# Design review: a minibinder for a Fodinibius plasmid stabilization protein

The binder covers a surface of the Fodinibius plasmid stabilization protein made up of a face of β-strands, the acidic loops beside it and a C-terminal helix rich in aromatic residues.

Target sequence: MVIKWTINAQENIRSIRDYLEGEKVHQDTISEVIGDIINVPARLKEHPKSGRKLPELDQENFREIFHNKYRIIYFLPEETPEIIYILNVIHGRQNIQPFLSHIWQRFLN

Starting binder sequence: SNKLSEKEMSKVIEKFRESVLSTFRKKLEELIKSGASEEEIKKARKVIENLEKDDDFQEYMSEFFGLQ

Modelled complex:
């Protein structure tokens, strides 16, 4: 079982680190926050369905785990996956409903 | 490597298209059952048709997910 991180998910991690540095958070705290986000998905190797279905979509393949204030959004390509894809890491106040609305508007015309 | 291949990226994006379509089709069914206006129903059908036929969905979603 392998966990792969999308380019966007890696950029999300960099953005979180950059934000915390700009807020003058101590490096030890930044390292702990980033380390937790990177390491929490490891539990999916043994329990790939332990995250909940993404509430914004009606599909079992898109799931999330919630850690601290962050949503770690992942994709299971099949029922018994050999690979799990981390798609995004977003702040818990964010959701994808505005994104779904954006898709709706894009394809309206 | 741990980077997504172009083939893996396409698979993720196509599954995401399917899930968005499923979500939007359920919305359309609810609009019909609730007696929504003909204009609102027409718009919903158009969104679904365009999403089903769009050749550029892969590129559009590549920017959102950064799956390149």
């Amino acid at each position: 079982m392998v966990i792969k991180w999308t380019i966007n998910a890696q950029e999300n991690i960099r953005s979180i680190r950059d934000y915390l540095e700009g807020e003058k958070v101590h490096q030890d705290t930044i390292s702990e926050v980033i380390g937790d986000i990177i390491n929490v998905p490891a539990r999916l190797k043994e329990h790939p369905k332990s995250g909940r279905k993404l509430p914004e979509l009606d599909q079992e393949n898109f799931r999330e785990i919630f850690h601290n204030k962050y949503r770690i959004i992942y994709f299971l390509p099949e029922e018994t996956p050999e690979i799990i894809y981390i798609l995004n890491v977003i702040h818990g106040r964010q959701n994808i409903q505005p994104f779904l609305s954006h898709i709706w508007q894009r394809f309206l015309n | 490597s741990n980077k997504l291949s172009e083939k893996e990226m396409s698979k993720v994006i196509e599954k995401f298209r399917e899930s968005v379509l499923s979500t939007f089709r359920k919305k359309l069914e609810e609009l019909i059952k609730s007696g929504a206006s003909e204009e609102e129903i027409k718009k919903a059908r158009k969104v679904i048709e365009n999403l089903e036929k769009d050749d550029d969905f892969q590129e559009y979603m590549s920017e959102f997910f950064g799956l390149q």

The binder has 68 residues and three helices. Helix 1 runs across the target's strands to its C-terminal helix, which binder helices 2 and 3 also meet. All structures and binding effects here are computed predictions, not experimental findings. Each variant edits the current lead, initially the starting binder, and is compared with it.

1. Per the predictions, p.Lys11Met with p.Lys15Tyr appears to boost binding. In helix 1, Lys11 has no stable partner, whereas Met11 rests against target Pro77, Glu79 and Tyr85. Tyr15 keeps the old contacts with target Asn61, Phe62 and Phe75, reaches Pro77 and hydrogen-bonds to Glu79. Fuller coverage of this partly nonpolar patch probably helps, and both edits are carried forward.

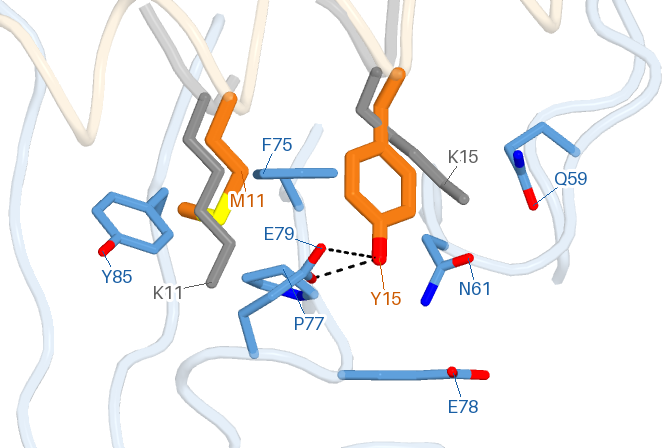
Edits p.Lys11Met and p.Lys15Tyr, with old side chains in gray, new ones in orange, and target residues including Phe75, Pro77, Glu79 and Tyr85 in blue. These views use one predicted model apiece and draw its polar contacts as dashes; the text counts only contacts that most of the models share.

2. The model suggests that p.Val47Arg with p.Tyr60Ser leaves affinity far lower than before. In the current lead, Val47 of helix 2 sits among target Trp104, Phe107 and Leu108, while Tyr60 of helix 3 hydrogen-bonds to target His102 and lies against Arg106 and Phe107. The variant cannot be placed reliably, so harm from a buried charge or a missing ring is only an inference.

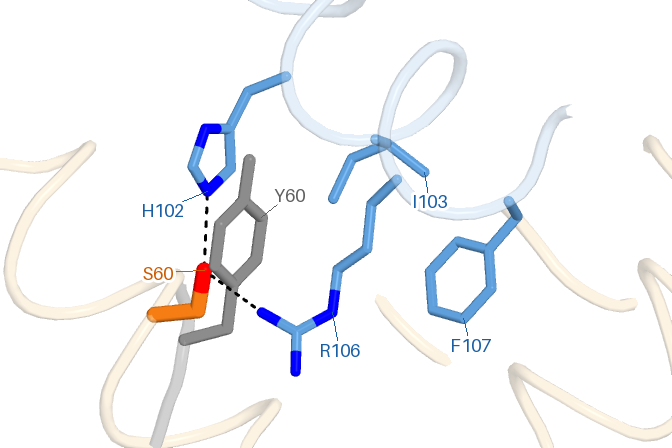
Edit p.Tyr60Ser beside target His102, Ile103, Arg106 and Phe107.

3. The binder is modified through p.Lys43Gln and p.Asp54Gly, and its predicted affinity rises. Gln43 in helix 2 meets target Leu108 as lysine does, loop position 54 has no lasting target contact either way, and binder Tyr60 loses touch with target Phe107. These contacts do not explain the gain. Both edits join the current lead.

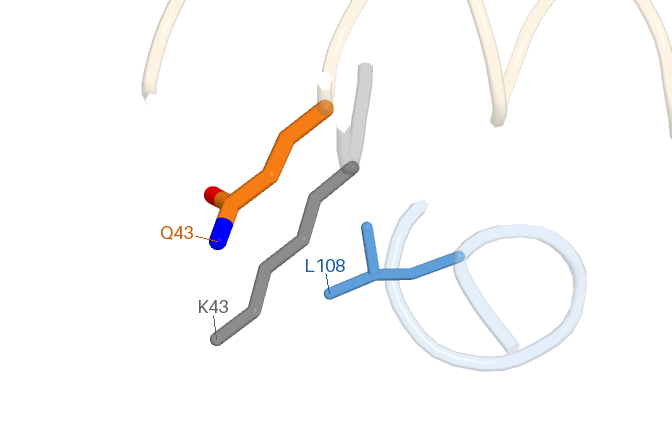
Edit p.Lys43Gln beside target Leu108.

4. Introduce p.Asn2Asp and p.Gln43Val, and what you get is a steep decline in predicted binding. Position 2, in the binder's N-terminal loop, only grazes target Lys4 and Trp5 before and after, and Val43 stays against target Leu108. The cause is not apparent, and neither edit is kept.

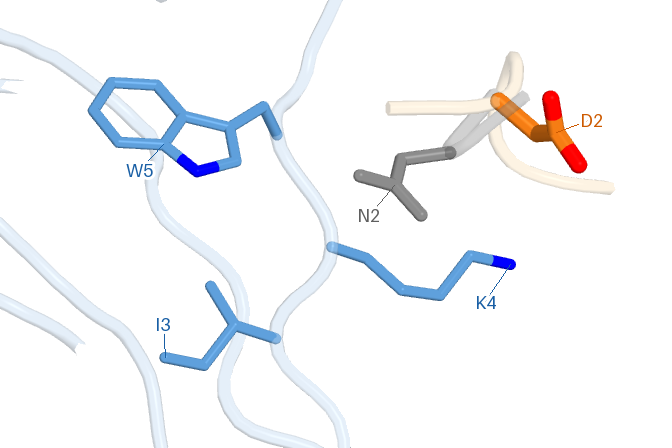
Edit p.Asn2Asp beside target Ile3, Lys4 and Trp5.

5. Should p.Lys27Glu, p.Lys46Ser and p.Phe64Tyr be made, recognition of the target is expected to deteriorate sharply. Binder positions 27 and 46 largely let go of target Trp104 and Asn109, respectively. Tyr64 in helix 3 stays on target Phe99, adds His102 and hydrogen-bonds to Glu11. The binder also shifts, and its Glu8 loses its bonds to target Lys4 and Tyr85, which may outweigh the new contacts.

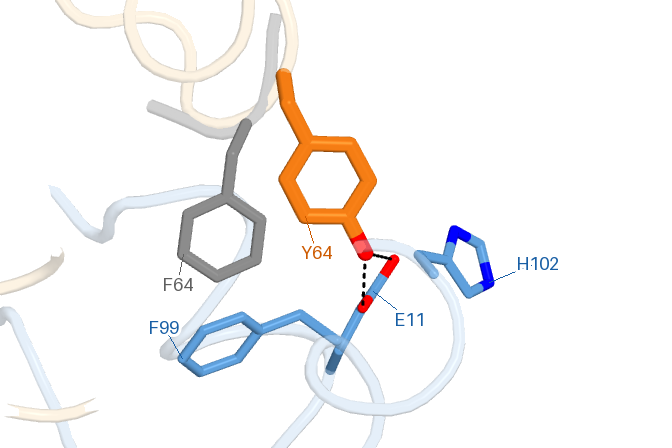
Edit p.Phe64Tyr beside target Glu11, Phe99 and His102, with the old binder overlaid on the new pose.

6. Per the model, p.Lys46Tyr with p.Asp56Glu appears to compromise binding. Tyr46 in helix 2 adds contact with target Leu108 and a hydrogen bond to Asn109. In helix 3, Glu56 leans on target Phe107 in place of Asp56's salt bridge to target Arg106. Either edit could be responsible, and both are dropped.

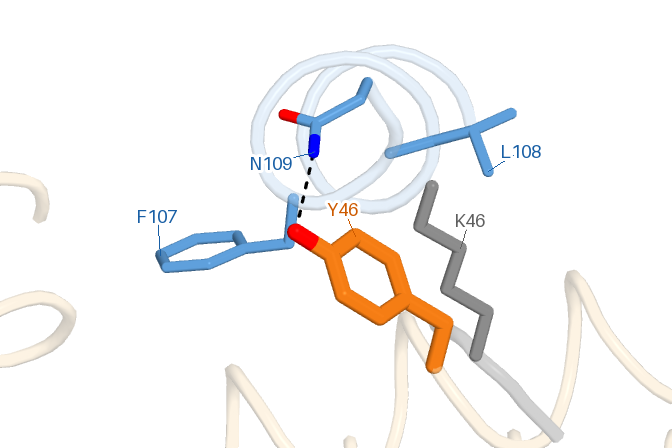
Edit p.Lys46Tyr beside target Phe107, Leu108 and Asn109.

7. The model suggests that p.Tyr15Lys with p.Asp56Asn leaves affinity about where it was. Lys15 gives up target Asn61, Pro77 and Glu78 but keeps Phe62 and Phe75, and its salt bridge to Glu79 may compensate. Asn56 loses the salt bridge to target Arg106, which therefore seems dispensable. The current lead stays.

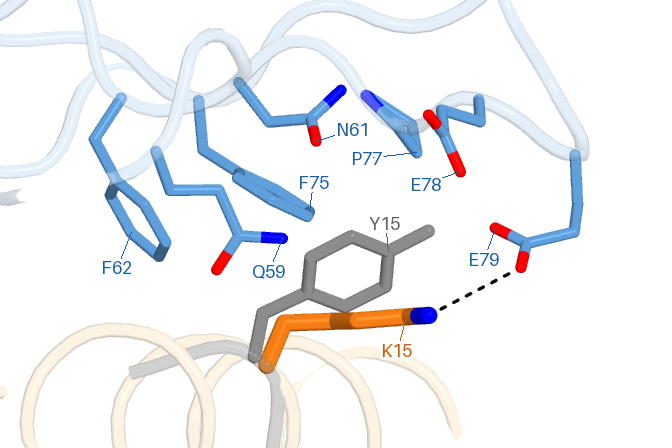
Edit p.Tyr15Lys beside target Phe62, Phe75, Pro77 and Glu79.

8. With p.Lys3Leu, p.Glu8Asp and p.Ser19Gly, the binder's computed affinity rises. Loop position 3 remains peripheral. In helix 1, the shorter Asp8 preserves the salt bridge to target Lys4 and the hydrogen bond to Tyr85, while Gly19 sheds most of serine's packing. Binder Asn2 gains a backbone hydrogen bond with target Trp5, and binder Val12 reaches target Phe62. Smaller side chains may let the helix settle better, but no edit is isolated. All three are carried forward.

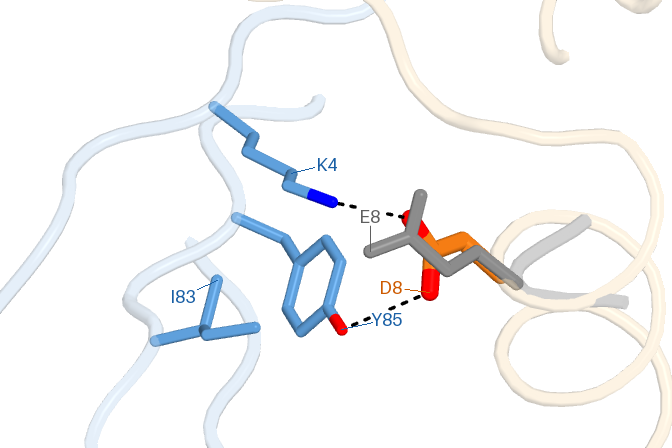
Edit p.Glu8Asp beside target Lys4, Ile83 and Tyr85.

9. Introduce p.Tyr15His and p.Lys26Asn, and you get essentially no shift in predicted binding. His15 covers less surface but retains target Phe62, Phe75 and the hydrogen bond to Glu79. Farther along helix 1, Asn26 swaps a salt bridge with target Asp58 for a hydrogen bond. Both target acids keep a polar partner, which may suffice. Neither edit is adopted.

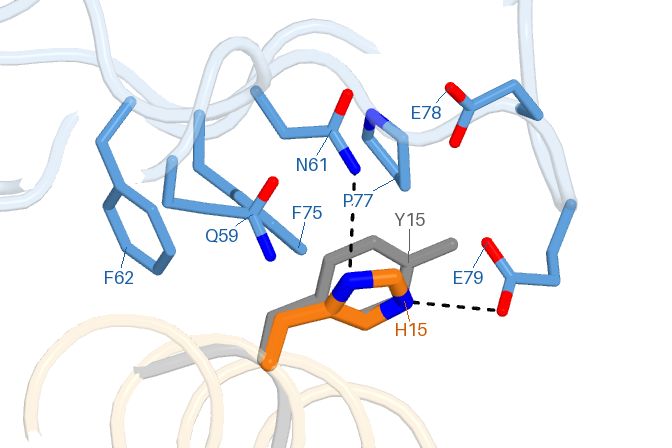
Edit p.Tyr15His beside target Phe62, Phe75 and Glu79.

10. Should p.Ser22Gly, p.Phe24Met and p.Asp56Gln be made, modelled recognition deteriorates. In helix 1, Gly22 loses serine's hydrogen bond to target Asp58, and Met24 holds target Trp104 but not Ile103. Gln56 forfeits the salt bridge to target Arg106. New backbone-directed hydrogen bonds from helix 1 apparently do not compensate. Since variant 7 tolerates losing that bridge, positions 22 and 24 are the likelier causes.

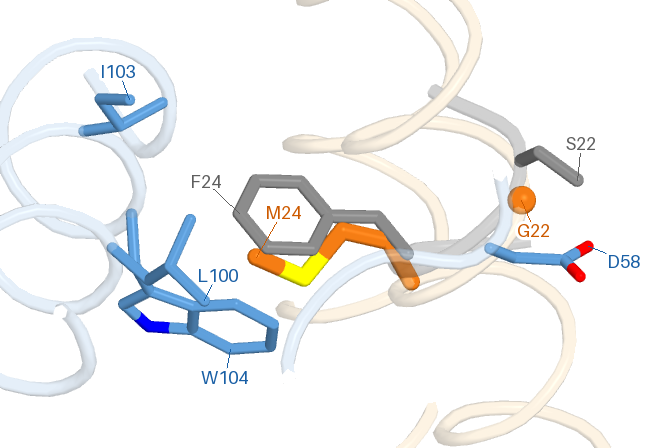
Edits p.Phe24Met and p.Ser22Gly beside target Asp58, Leu100, Ile103 and Trp104.

11. Per the predictions, combining p.Phe16Ile, p.Lys27Met and p.Leu51Trp appears to compromise binding severely. Phe16 in helix 1 spans target Leu57, Phe62, Phe99 and Ile103, whereas Ile16 reaches only Phe62. Met27 stays on target Trp104, and the bulky Trp51 in helix 2 meets target Ile103 instead of Phe107. An underfilled hydrophobic center is a plausible cause, though crowding by tryptophan could contribute.

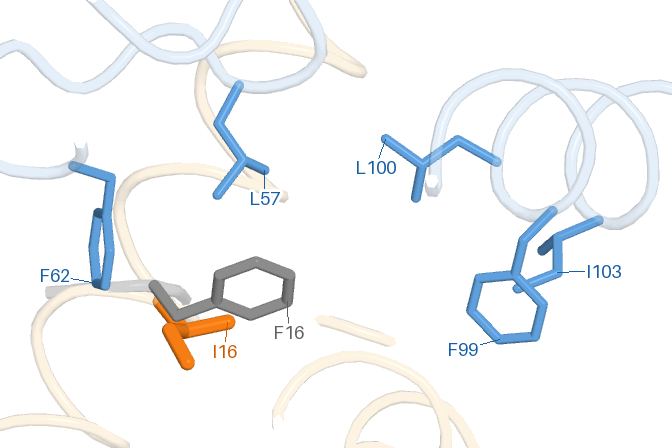
Edit p.Phe16Ile among target Leu57, Phe62, Phe99 and Ile103.

12. The model suggests that p.Ser5Thr with p.Phe65Tyr leaves affinity higher than before. Thr5, in the N-terminal loop, merely brushes target Lys4. In helix 3, Phe65 hardly engages the target, but Tyr65 hydrogen-bonds to target Asn88 and lies against Phe99. Binder Tyr60 also reaches that phenylalanine, and binder Phe24 reaches target Leu100. The new hydroxyl may anchor helix 3, although the edits are not tested apart. Both are kept.

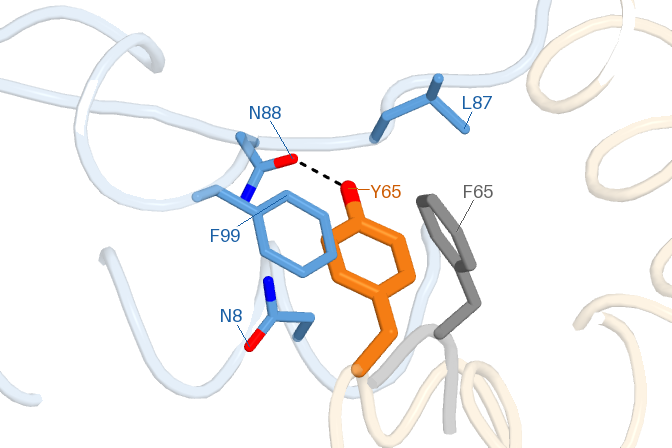
Edit p.Phe65Tyr beside target Asn8, Leu87, Asn88 and Phe99, with the old binder overlaid on the new pose.

13. The binder is modified through p.Asn2Glu and p.Gln43Phe, and its predicted affinity falls steeply. Glu2 loses the backbone hydrogen bond with target Trp5, while Phe43 remains on target Leu108. Variant 4 likewise pairs an acid at 2 with a hydrophobe at 43, but has no such bond to lose, so that loss cannot explain both results.

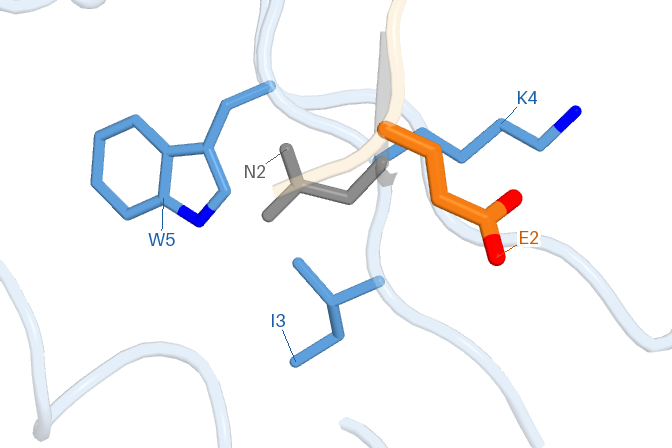
Edit p.Asn2Glu beside target Ile3, Lys4 and Trp5.

14. Introduce p.Val47Ile and p.Met61Tyr, and the result is a decline in computed binding. Ile47 touches target Trp104, Phe107 and Leu108 just as valine does, and Tyr61 in helix 3 keeps target Phe99. Binder Gln68 loses target Ile7. The larger side chains may fit less comfortably, but the contacts offer no clear reason.

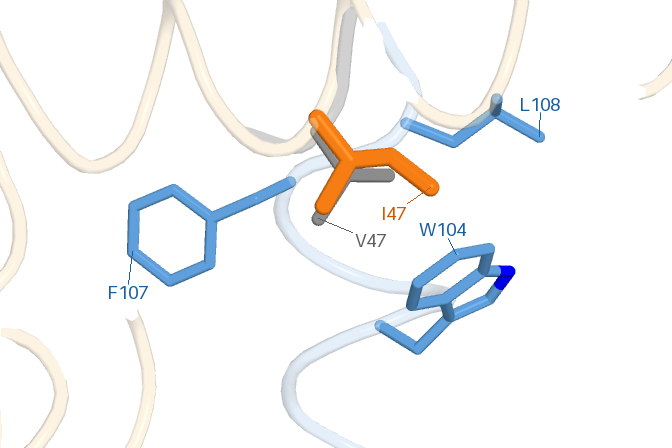
Edit p.Val47Ile among target Trp104, Phe107 and Leu108.

15. Should p.Glu30Asp and p.Gln43Lys be made, recognition is expected to continue largely unaltered. Position 30 in helix 1 has no persistent target partner, and Lys43 keeps target Leu108. That lysine returns at little apparent cost hints that p.Asp54Gly matters more in variant 3. The current lead is unchanged.

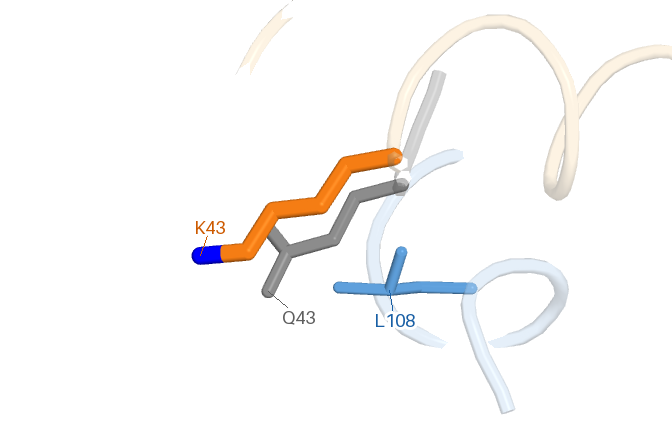
Edit p.Gln43Lys beside target Leu108.

16. Per the model, p.Met11Trp with p.Ala44Trp appears to weaken binding greatly. Met11 touches target Phe75, Pro77, Glu79 and Tyr85, of which Trp11 keeps only Pro77. Trp44 in helix 2 meets target Trp104, as alanine already does. Binder Asp8 and Tyr15 lose their hydrogen bonds to target Tyr85 and the Glu78 backbone, respectively, suggesting that the added bulk displaces helix 1. Neither edit is kept.

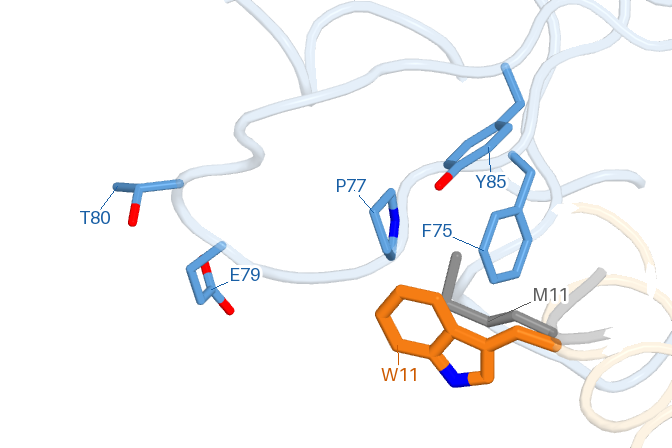
Edit p.Met11Trp beside target Phe75, Pro77, Glu79 and Tyr85.

The best design overall is variant 12, predicted to bind far better than the start. It carries p.Lys3Leu, p.Ser5Thr, p.Glu8Asp, p.Lys11Met, p.Lys15Tyr, p.Ser19Gly, p.Lys43Gln, p.Asp54Gly and p.Phe65Tyr.

Final binder sequence: SNLLTEKDMSMVIEYFREGVLSTFRKKLEELIKSGASEEEIKQARKVIENLEKGDDFQEYMSEFYGLQ

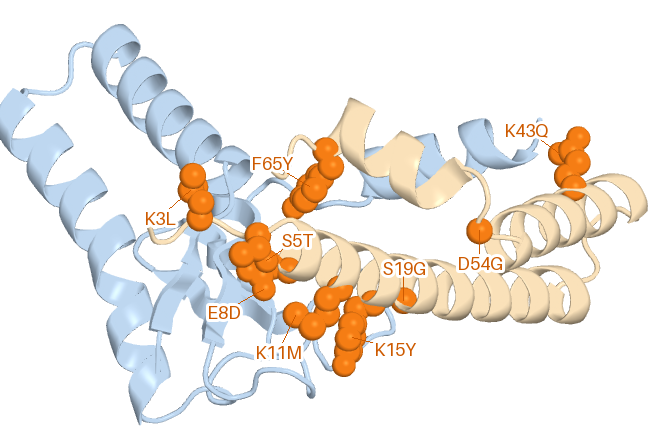
The final complex, with the target in pale blue, the binder in pale orange and side chains that differ from the start as orange spheres.

The predictions favor a closely fitted hydrophobic center. Binder Phe16 bridges target Phe62 and the C-terminal helix, where binder Phe24, Val47, Leu51, Phe57, Tyr60 and Met61 cover the face running from target Phe99 to Leu108. Over the strands, they favor a flexible nonpolar side chain such as methionine at binder position 11. Position 15 appears to accept tyrosine, histidine or lysine, each able to lie on target Phe62 and Phe75 while bonding to Glu79.

Around that center, the favored design pairs binder Asp8 with target Lys4 and Tyr85, binder Ser22 and Lys26 with target Asp58, binder Tyr65 with target Asn88, and the backbone of binder Asn2 with target Trp5. It has glycine at 19 and 54, and polar glutamine or lysine seems to serve at 43.

The binder changes to avoid are inferred from combined edits. Predicted binding suffers most in variants that remove the ring at 16 or 60, put a charge at 47, place tryptophan at 11, 44 or 51, pair an acid at 2 with a hydrophobe at 43, or shift the pose so that position 8 loses its partners.